# Side-chain swaps in a minibinder against a VapC toxin

The site on this bacterial VapC family toxin, from a type II toxin-antitoxin system, posed a mixed chemical problem: a binder had to cover hydrophobic side chains while accommodating acidic residues and exposed backbone nearby.

Target: MSIIYLDTSALLKQYIGEPGAEDVEQLIDKADGTGTVEVTKAEIASAMSRTMRAGMISPDEGQDAWKEFLKDWPFITVLVVSTRLVERAASLAWKYRLRGYDAVHLAASMLWQETLTAPVTLATFDRELWLAGGETGMSVWPEGLVT

Starting binder: RRFEENYERMIERLEEFLEKVSDFDEDDPFDVDELIEKIVAFLRFFVLTIELSDEVKEAIEEFLEDKDDLDPDYFRKLRTVLKRLIDELRSR

Here is the predicted structure of the unmutated complex.
């Protein structure tokens, strides 16, 4: 069973034309399941808004990207931000010096793996999250993001 | 698209399991253990990671707690649980 956790940086590539988008597509195509956490929706919205304000995409392109994301959202496994998850994230933030949302992504991926008792791969293009994931012993993708 | 296709493949995998359990030949017992392990893993995945109605979730949890004697009653219960899960997933 191949289970992929996508953080915001990985998921966003499906909607904004950036390097790595095709690699993420292939990863999703081969997966038996994909998931993320509730707060990812807010982060995607923020990232699309920021990209529009920076002039990197037009307002129409941003609106289209958001609509496509909303069409996909019901088909993605979404982990709930529970008290248990937040407590774990706080511990990880202290241990690995992570930003709050990176710690939430790491906590969610680890709790998901622990609950399934099966490997979950953390897919991220955030270098600090990628490194922390590897240090916890999780499988991380893409290979060699940080050399 | 990609995520909808992934979701559809998960449902198709469950439908294949249901077909195999319905067509199981007692003269080929070696494959049963592997098939059951795969089905149980998928059932655990759905209960633990996908929000299901309380009715379907309880049915799956109850089945997973039963002993796996692999008799006709076990397979009947398994087919029932798979059908209910598939019906719920396709109604979304």
């Amino acid at each position: 069973m191949s289970i992929i956790y996508l953080d915001t940086s990985a998921l966003l590539k499906q909607y904004i034309g950036e390097p790595g988008a095709e690699d993420v597509e292939q990863l999703i195509d081969k997966a038996d399941g994909t998931g993320t956490v509730e707060v990812t929706k807010a982060e995607i919205a923020s990232a699309m808004s920021r990209t529009m304000r920076a002039g990197m995409i037009s307002p129409d392109e941003g609106q289209d990207a958001w609509k496509e994301f909303l069409k996909d959202w019901p088909f993605i496994t979404v982990l709930v931000v529970s008290t248990r998850l937040v407590e774990r994230a706080a511990s990880l933030a202290w241990k690995y010096r992570l930003r709050g949302y990176d710690a939430v992504h790491l906590a969610a991926s680890m709790l998901w793996q622990e609950t399934l008792t099966a490997p979950v791969t953390l897919a991220t293009f955030d270098r600090e999250l990628w490194l922390a994931g590897g240090e916890t012993g999780m499988s991380v993708w893409p290979e060699g993001l940080v050399t | 698209r990609r995520f909808e296709e992934n979701y559809e493949r998960m449902i198709e995998r469950l439908e294949e399991f249901l077909e195999k359990v319905s067509d199981f030949d007692e003269d080929d017992p070696f494959d049963v253990d592997e098939l059951i392990e795969k089905i149980v893993a998928f059932l655990r995945f759905f209960v633990l990671t996908i929000e299901l109605s309380d009715e379907v979730k309880e049915a799956i949890e109850e089945f997973l707690e039963d002993k796996d004697d692999l008799d006709p009653d076990y397979f009947r219960k398994l087919r029932t649980v798979l059908k209910r899960l598939i019906d719920e997933l396709r109604s979304r």

Structures and outcomes alike were computed, and nothing was measured experimentally. Each variant carried swaps in the binder and was compared with the baseline, the best design up to then.

## F45M

F45, in binder helix 2, lay against target W112 and L116. Methionine was predicted to improve binding greatly and entered the baseline. It kept both contacts and added a backbone hydrogen bond to W112, while binder R44 reached target T115, L116 and T117. The flexible chain may have let the helix settle closer.

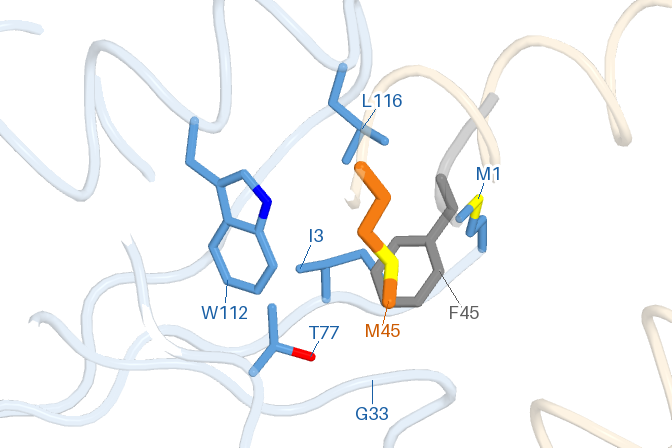
F45M near target W112 and L116, with the old side chain gray, the new one orange and target residues blue. These views use one predicted model apiece and draw its polar contacts as dashes; only those that persist from model to model count as bonds in the text.

## F42W, M45N, F46D, T49F

Binder F42 touched target M1, M45 met target W112 and L116, and F46 and T49 shared target T77. These swaps were expected to hurt badly and were dropped. No reliable pose emerged, perhaps because polar groups replaced two hydrophobic contacts.

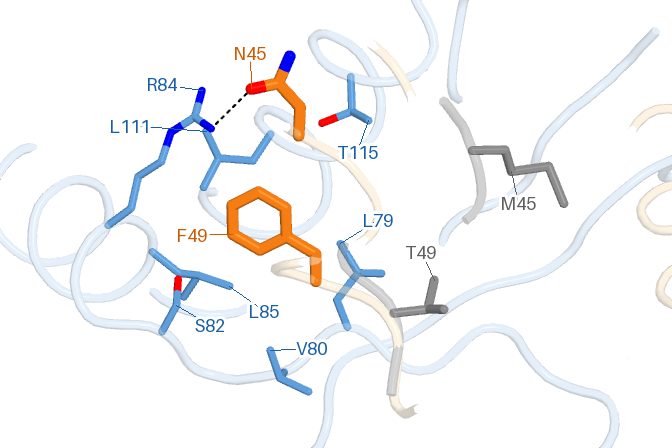
T49F and M45N, with target L79, V80, L111 and T115.

## R44K

R44 rested on target T115 and L116 and hydrogen-bonded to T117. Predicted binding was essentially unchanged, so arginine stayed. Lysine kept the packing without the hydrogen bond, suggesting that bond mattered little.

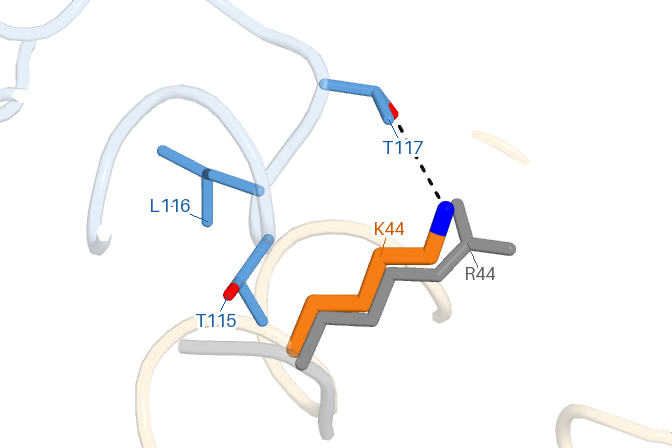
R44K beside target T115, L116 and T117.

## F3W

F3, in helix 1, sat among target L6, L11, Q14, I28, D72 and I76. Tryptophan was expected to help and was carried forward. It traded target Q14 for T34, and its larger ring probably filled this mostly hydrophobic pocket better.

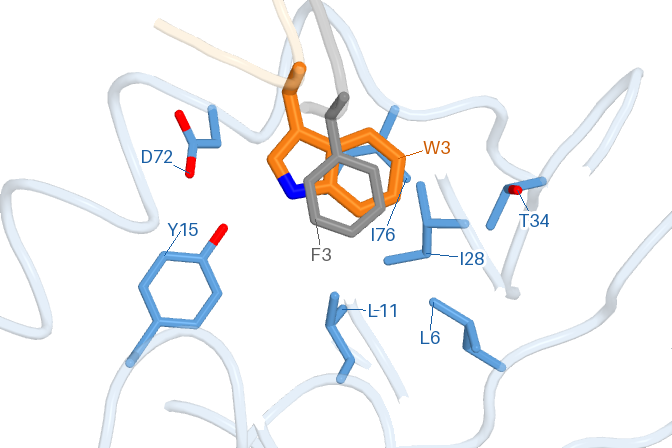
F3W among target L6, L11, I28, T34 and I76.

## R1S, W3M, Y7H, L48M

Binder R1 paired with target E68, W3 occupied the pocket, Y7 touched target F75, and L48 met target L111 and T115. The set was predicted to impair binding and was discarded. M48 gained contacts, but M3 retained only target D72 and I76, so an underfilled pocket was a plausible cause.

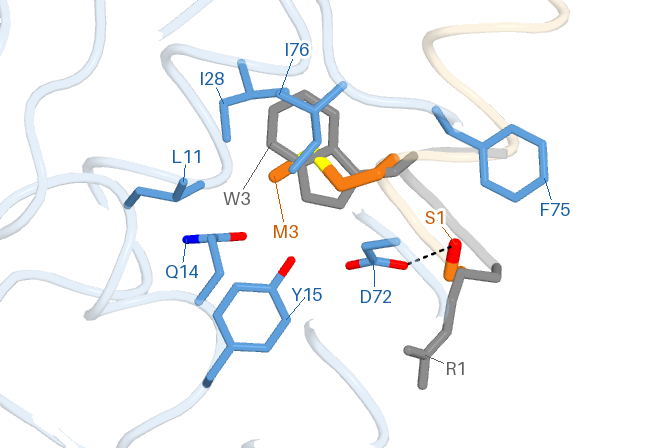
W3M and R1S, with target L11, I28, D72 and I76.

## W3Q

W3 reached target L6, L11 and I28 in the pocket. A large loss of binding was predicted for glutamine, and tryptophan stayed. The complex could not be placed with confidence; a smaller, polar amide presumably suited these greasy walls poorly.

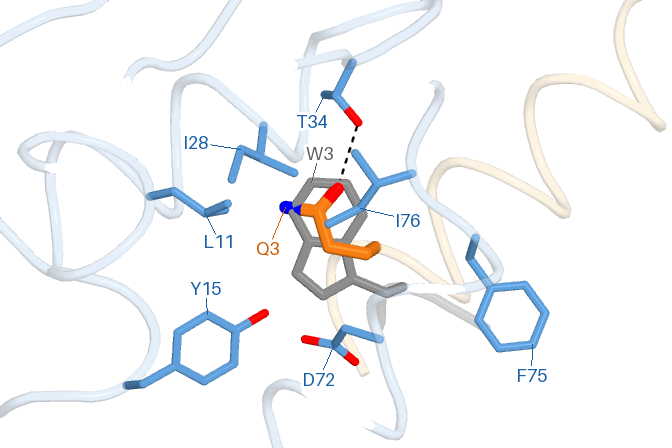
W3Q, with target L11, I28 and I76.

## F42I

F42, in helix 2, leaned on target M1. Isoleucine was expected to hurt severely and was rejected. It only grazed that methionine, and binder M45, F46 and T49 also lost contacts, so the ring may have braced this whole stretch.

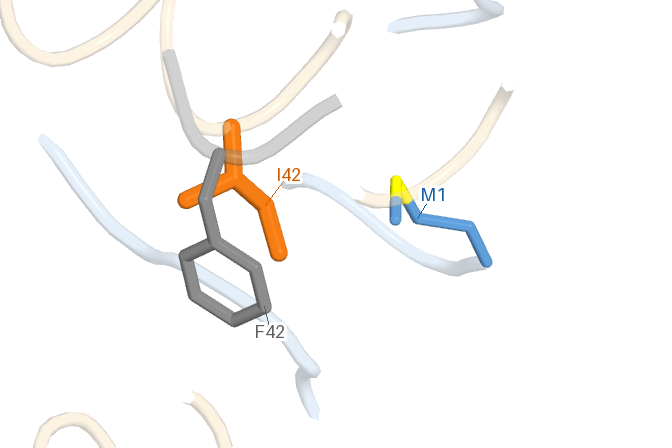
F42I beside target M1.

## R1K, L48Y

R1 formed a salt bridge with target E68; loop residue L48 touched target L111 and T115 and bonded backbone to backbone with V80. Predicted to impair binding sharply, the pair was dropped. The bridge and backbone bond survived, but Y48 lost target L111 and binder M45 lost target W112, suggesting that the bulky phenol fitted poorly.

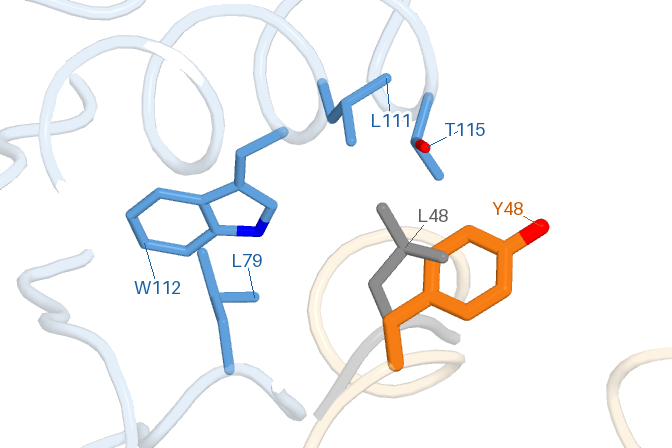
L48Y near target L111, W112 and T115.

## E4Q, N6I, F42Y, T49I

Binder E4 touched target F75, N6 grazed target I28, F42 met target M1, and T49 met target T77 and V78. The variant was expected to hurt greatly and was set aside. Y42 gained a hydrogen bond to the target D32 backbone, but I49 lost target V78, and binder M45 and F46 shed contacts. Helix 2 may have shifted.

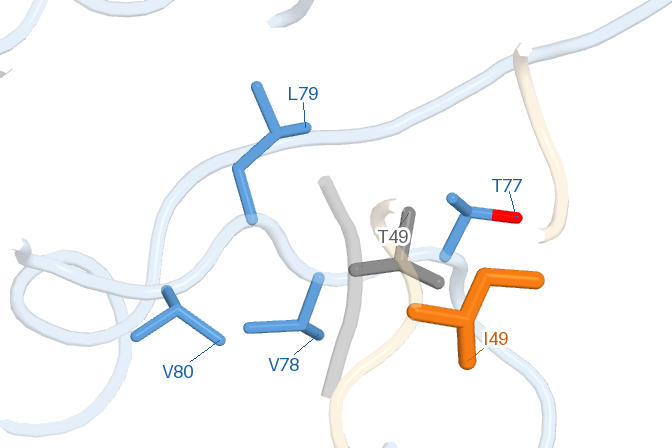
T49I beside target T77 and V78.

## R2E, W3S, R13H, A41S

Binder R2 paired with target E25 and D29, and R13 with target D32; W3 filled the pocket and A41 touched target M1. Predicted binding fell steeply, leaving the baseline unchanged. No dependable pose formed. Emptying the pocket and reversing a charge beside acidic residues could both have contributed.

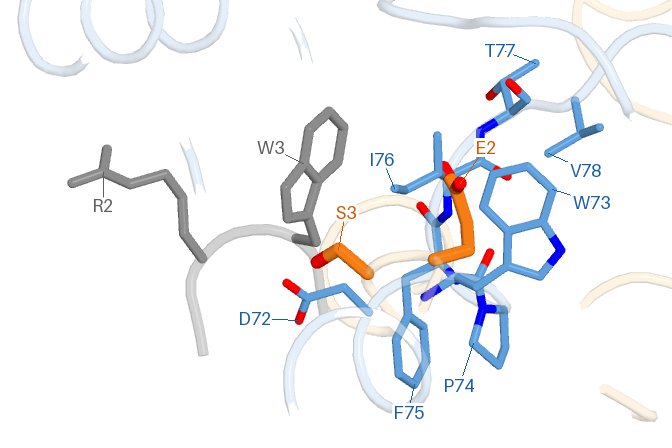
W3S and R2E laid onto the earlier pose, with target D72, F75 and I76.

## E4S, R44I, M45F, E51D

Binder E4 touched target F75, R44 and M45 shared target L116, and E51 met target T77 and V78. Together the swaps were predicted to impair binding heavily, and none was kept. The pose was uncertain, though undoing the earlier methionine swap was one likely cost.

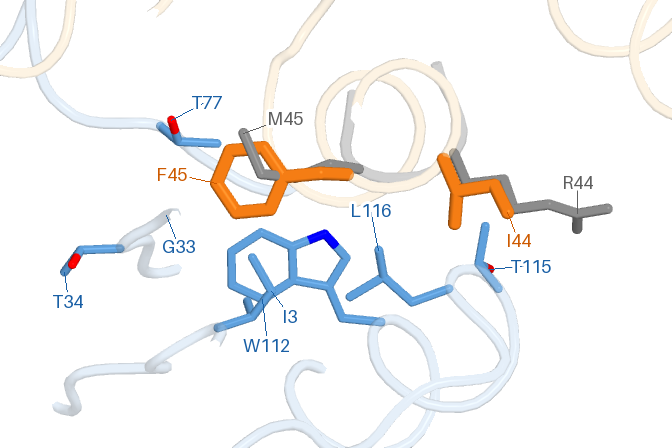
M45F and R44I laid onto the earlier pose, with target W112, T115 and L116.

## E51D

Loop residue E51 lay on target T77 and hydrogen-bonded to the V78 backbone. Alone, this swap was expected to hurt, so glutamate remained. Aspartate held no lasting contact: it had the same charge but, one carbon shorter, apparently lacked the reach.

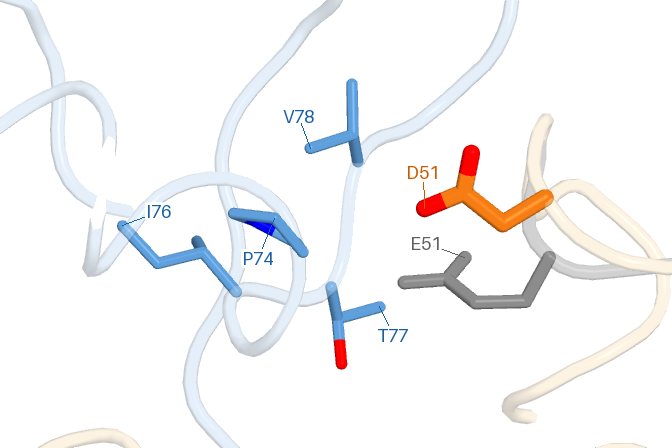
E51D near target T77 and V78.

## R1K, R44Y

R1 paired with target E68, while R44 touched target L116 and bonded to the T115 backbone. This variant was predicted to impair binding greatly and was dropped. K1 lost the salt bridge, and Y44 packed without hydrogen bonding. Since lysine had been tolerated at 44, ring bulk or lost charge may have mattered.

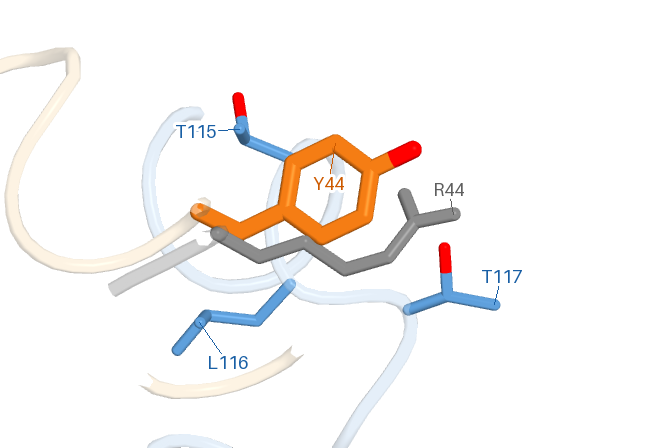
R44Y beside target T115, L116 and T117.

## R1G, Y7F, T49A, R79G

Binder R1 met target E68, Y7 target F75, and T49 target T77 and V78; R79 had no stable partner. The combination was expected to hurt and was not adopted. F7 kept its contact, but G1 lost the bridge and A49 only skimmed the strand. Either loss could have been responsible.

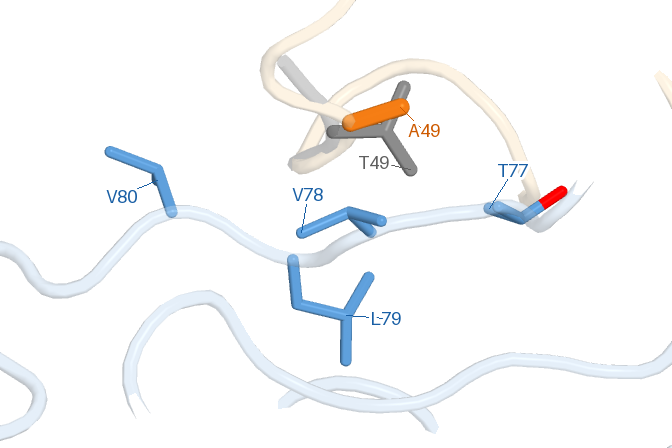
T49A along target T77, V78 and L79.

## R1L, F42I, R44I, L48M

Binder R1, F42, R44 and L48 touched target E68, M1, L116 and L111, respectively. The swaps were expected to hurt severely, and the baseline stood. No trustworthy pose remained; F42I, already damaging alone, was a reasonable suspect.

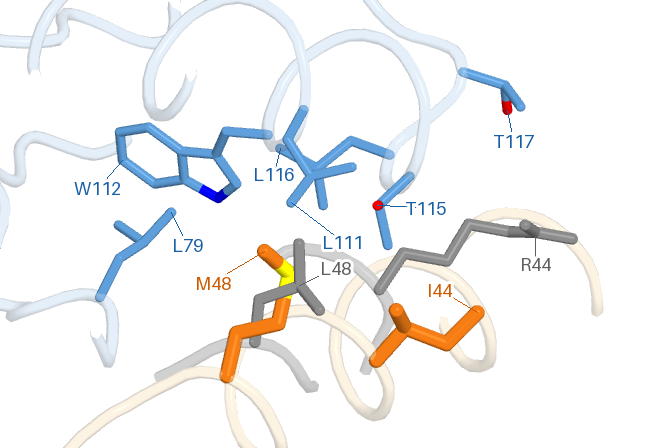
L48M and R44I, with target L111, T115 and L116.

## M45Q, T49V, I50V, K57L

Binder M45 touched target I3, W112 and L116; T49 and I50 lined the strand around target V78, and K57 grazed target V80. Binding was predicted to suffer greatly, so none was retained. V50 preserved its contacts, but Q45 stopped packing against target W112 and V49 scarcely reached the strand. A polar amide at 45 may have loosened helix 2.

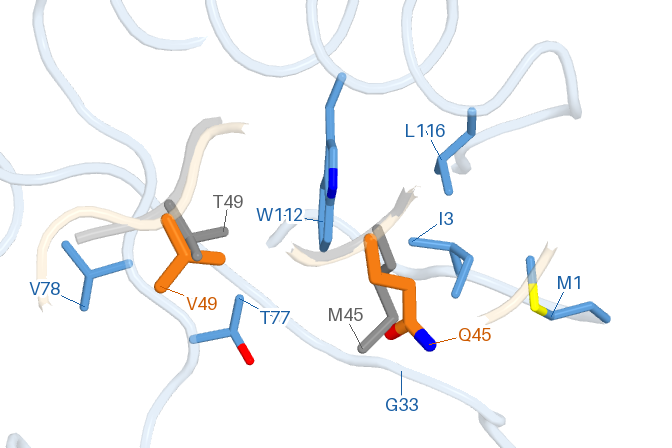
M45Q and T49V, with target T77, V78, W112 and L116.

## R1M, N6R

R1 paired with target E68, and N6, in helix 1, brushed target I28. Predicted to improve binding, both swaps joined the baseline. Binder M1 made a backbone hydrogen bond to target E25, while R6 lay against target I28 and formed a salt bridge with D29. Arginine plausibly suited this hydrophobic and acidic rim, though neither swap was tested alone.

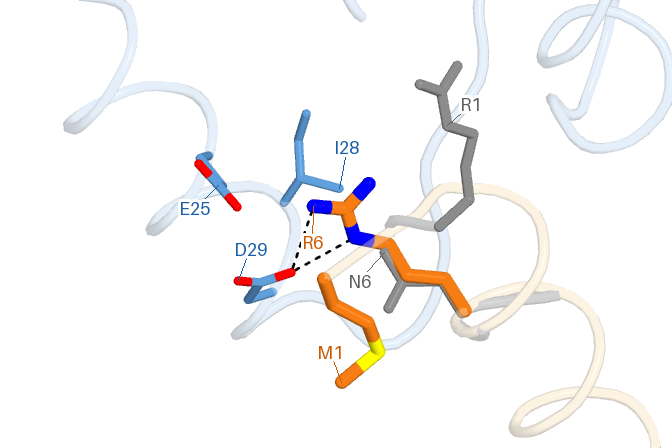
R1M and N6R near target E25, I28 and D29, with the old binder laid onto the new pose.

## E4K, A41I, V47L, I50E

Binder E4 touched target F75, A41 met target M1, and V47 grazed target T115; I50 contacted target E38, V78 and V80. The set was expected to help and was kept. K4 stayed on target F75, I41 added target A118, and L47 settled on target T115. E50 lost a backbone bond to target V78 and sat near the like-charged target E38, so gains elsewhere may have outweighed a local cost.

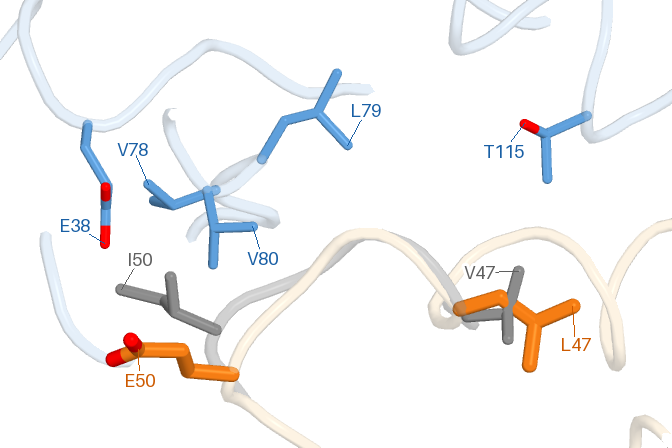
I50E and V47L, with target E38, V80 and T115.

## The resulting design

That last variant was the best overall, with far better predicted binding than the start. It carried R1M, F3W, E4K, N6R, A41I, F45M, V47L and I50E.

Final binder: MRWKERYERMIERLEEFLEKVSDFDEDDPFDVDELIEKIVIFLRMFLLTEELSDEVKEAIEEFLEDKDDLDPDYFRKLRTVLKRLIDELRSR

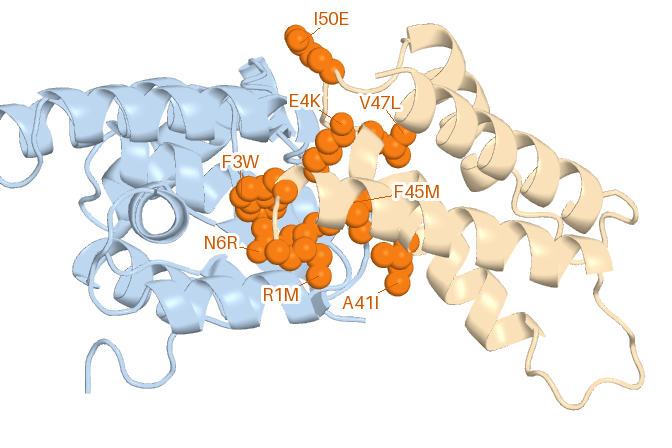
The final complex, with the target pale blue, the binder pale orange and side chains changed from the start as orange spheres.

## What this target wants

The predictions favored a large aromatic at binder position 3, preferably tryptophan, in the pocket lined by target L6, L11, I28 and I76. In helix 2, they favored phenylalanine at 42 against target M1 and flexible, hydrophobic methionine at 45 against target W112. Arginine or lysine served at 44, and glutamate did better than aspartate at 51.

Grouped swaps gave weaker support for arginine at 6 beside target D29, larger aliphatic side chains at 41 and 47, and keeping binder L48 and T49 along the target strand. The predictions argued against small or polar residues at 3, isoleucine at 42 and phenylalanine at 45, and, less certainly, against amides at 45 and tyrosine at 44 or 48.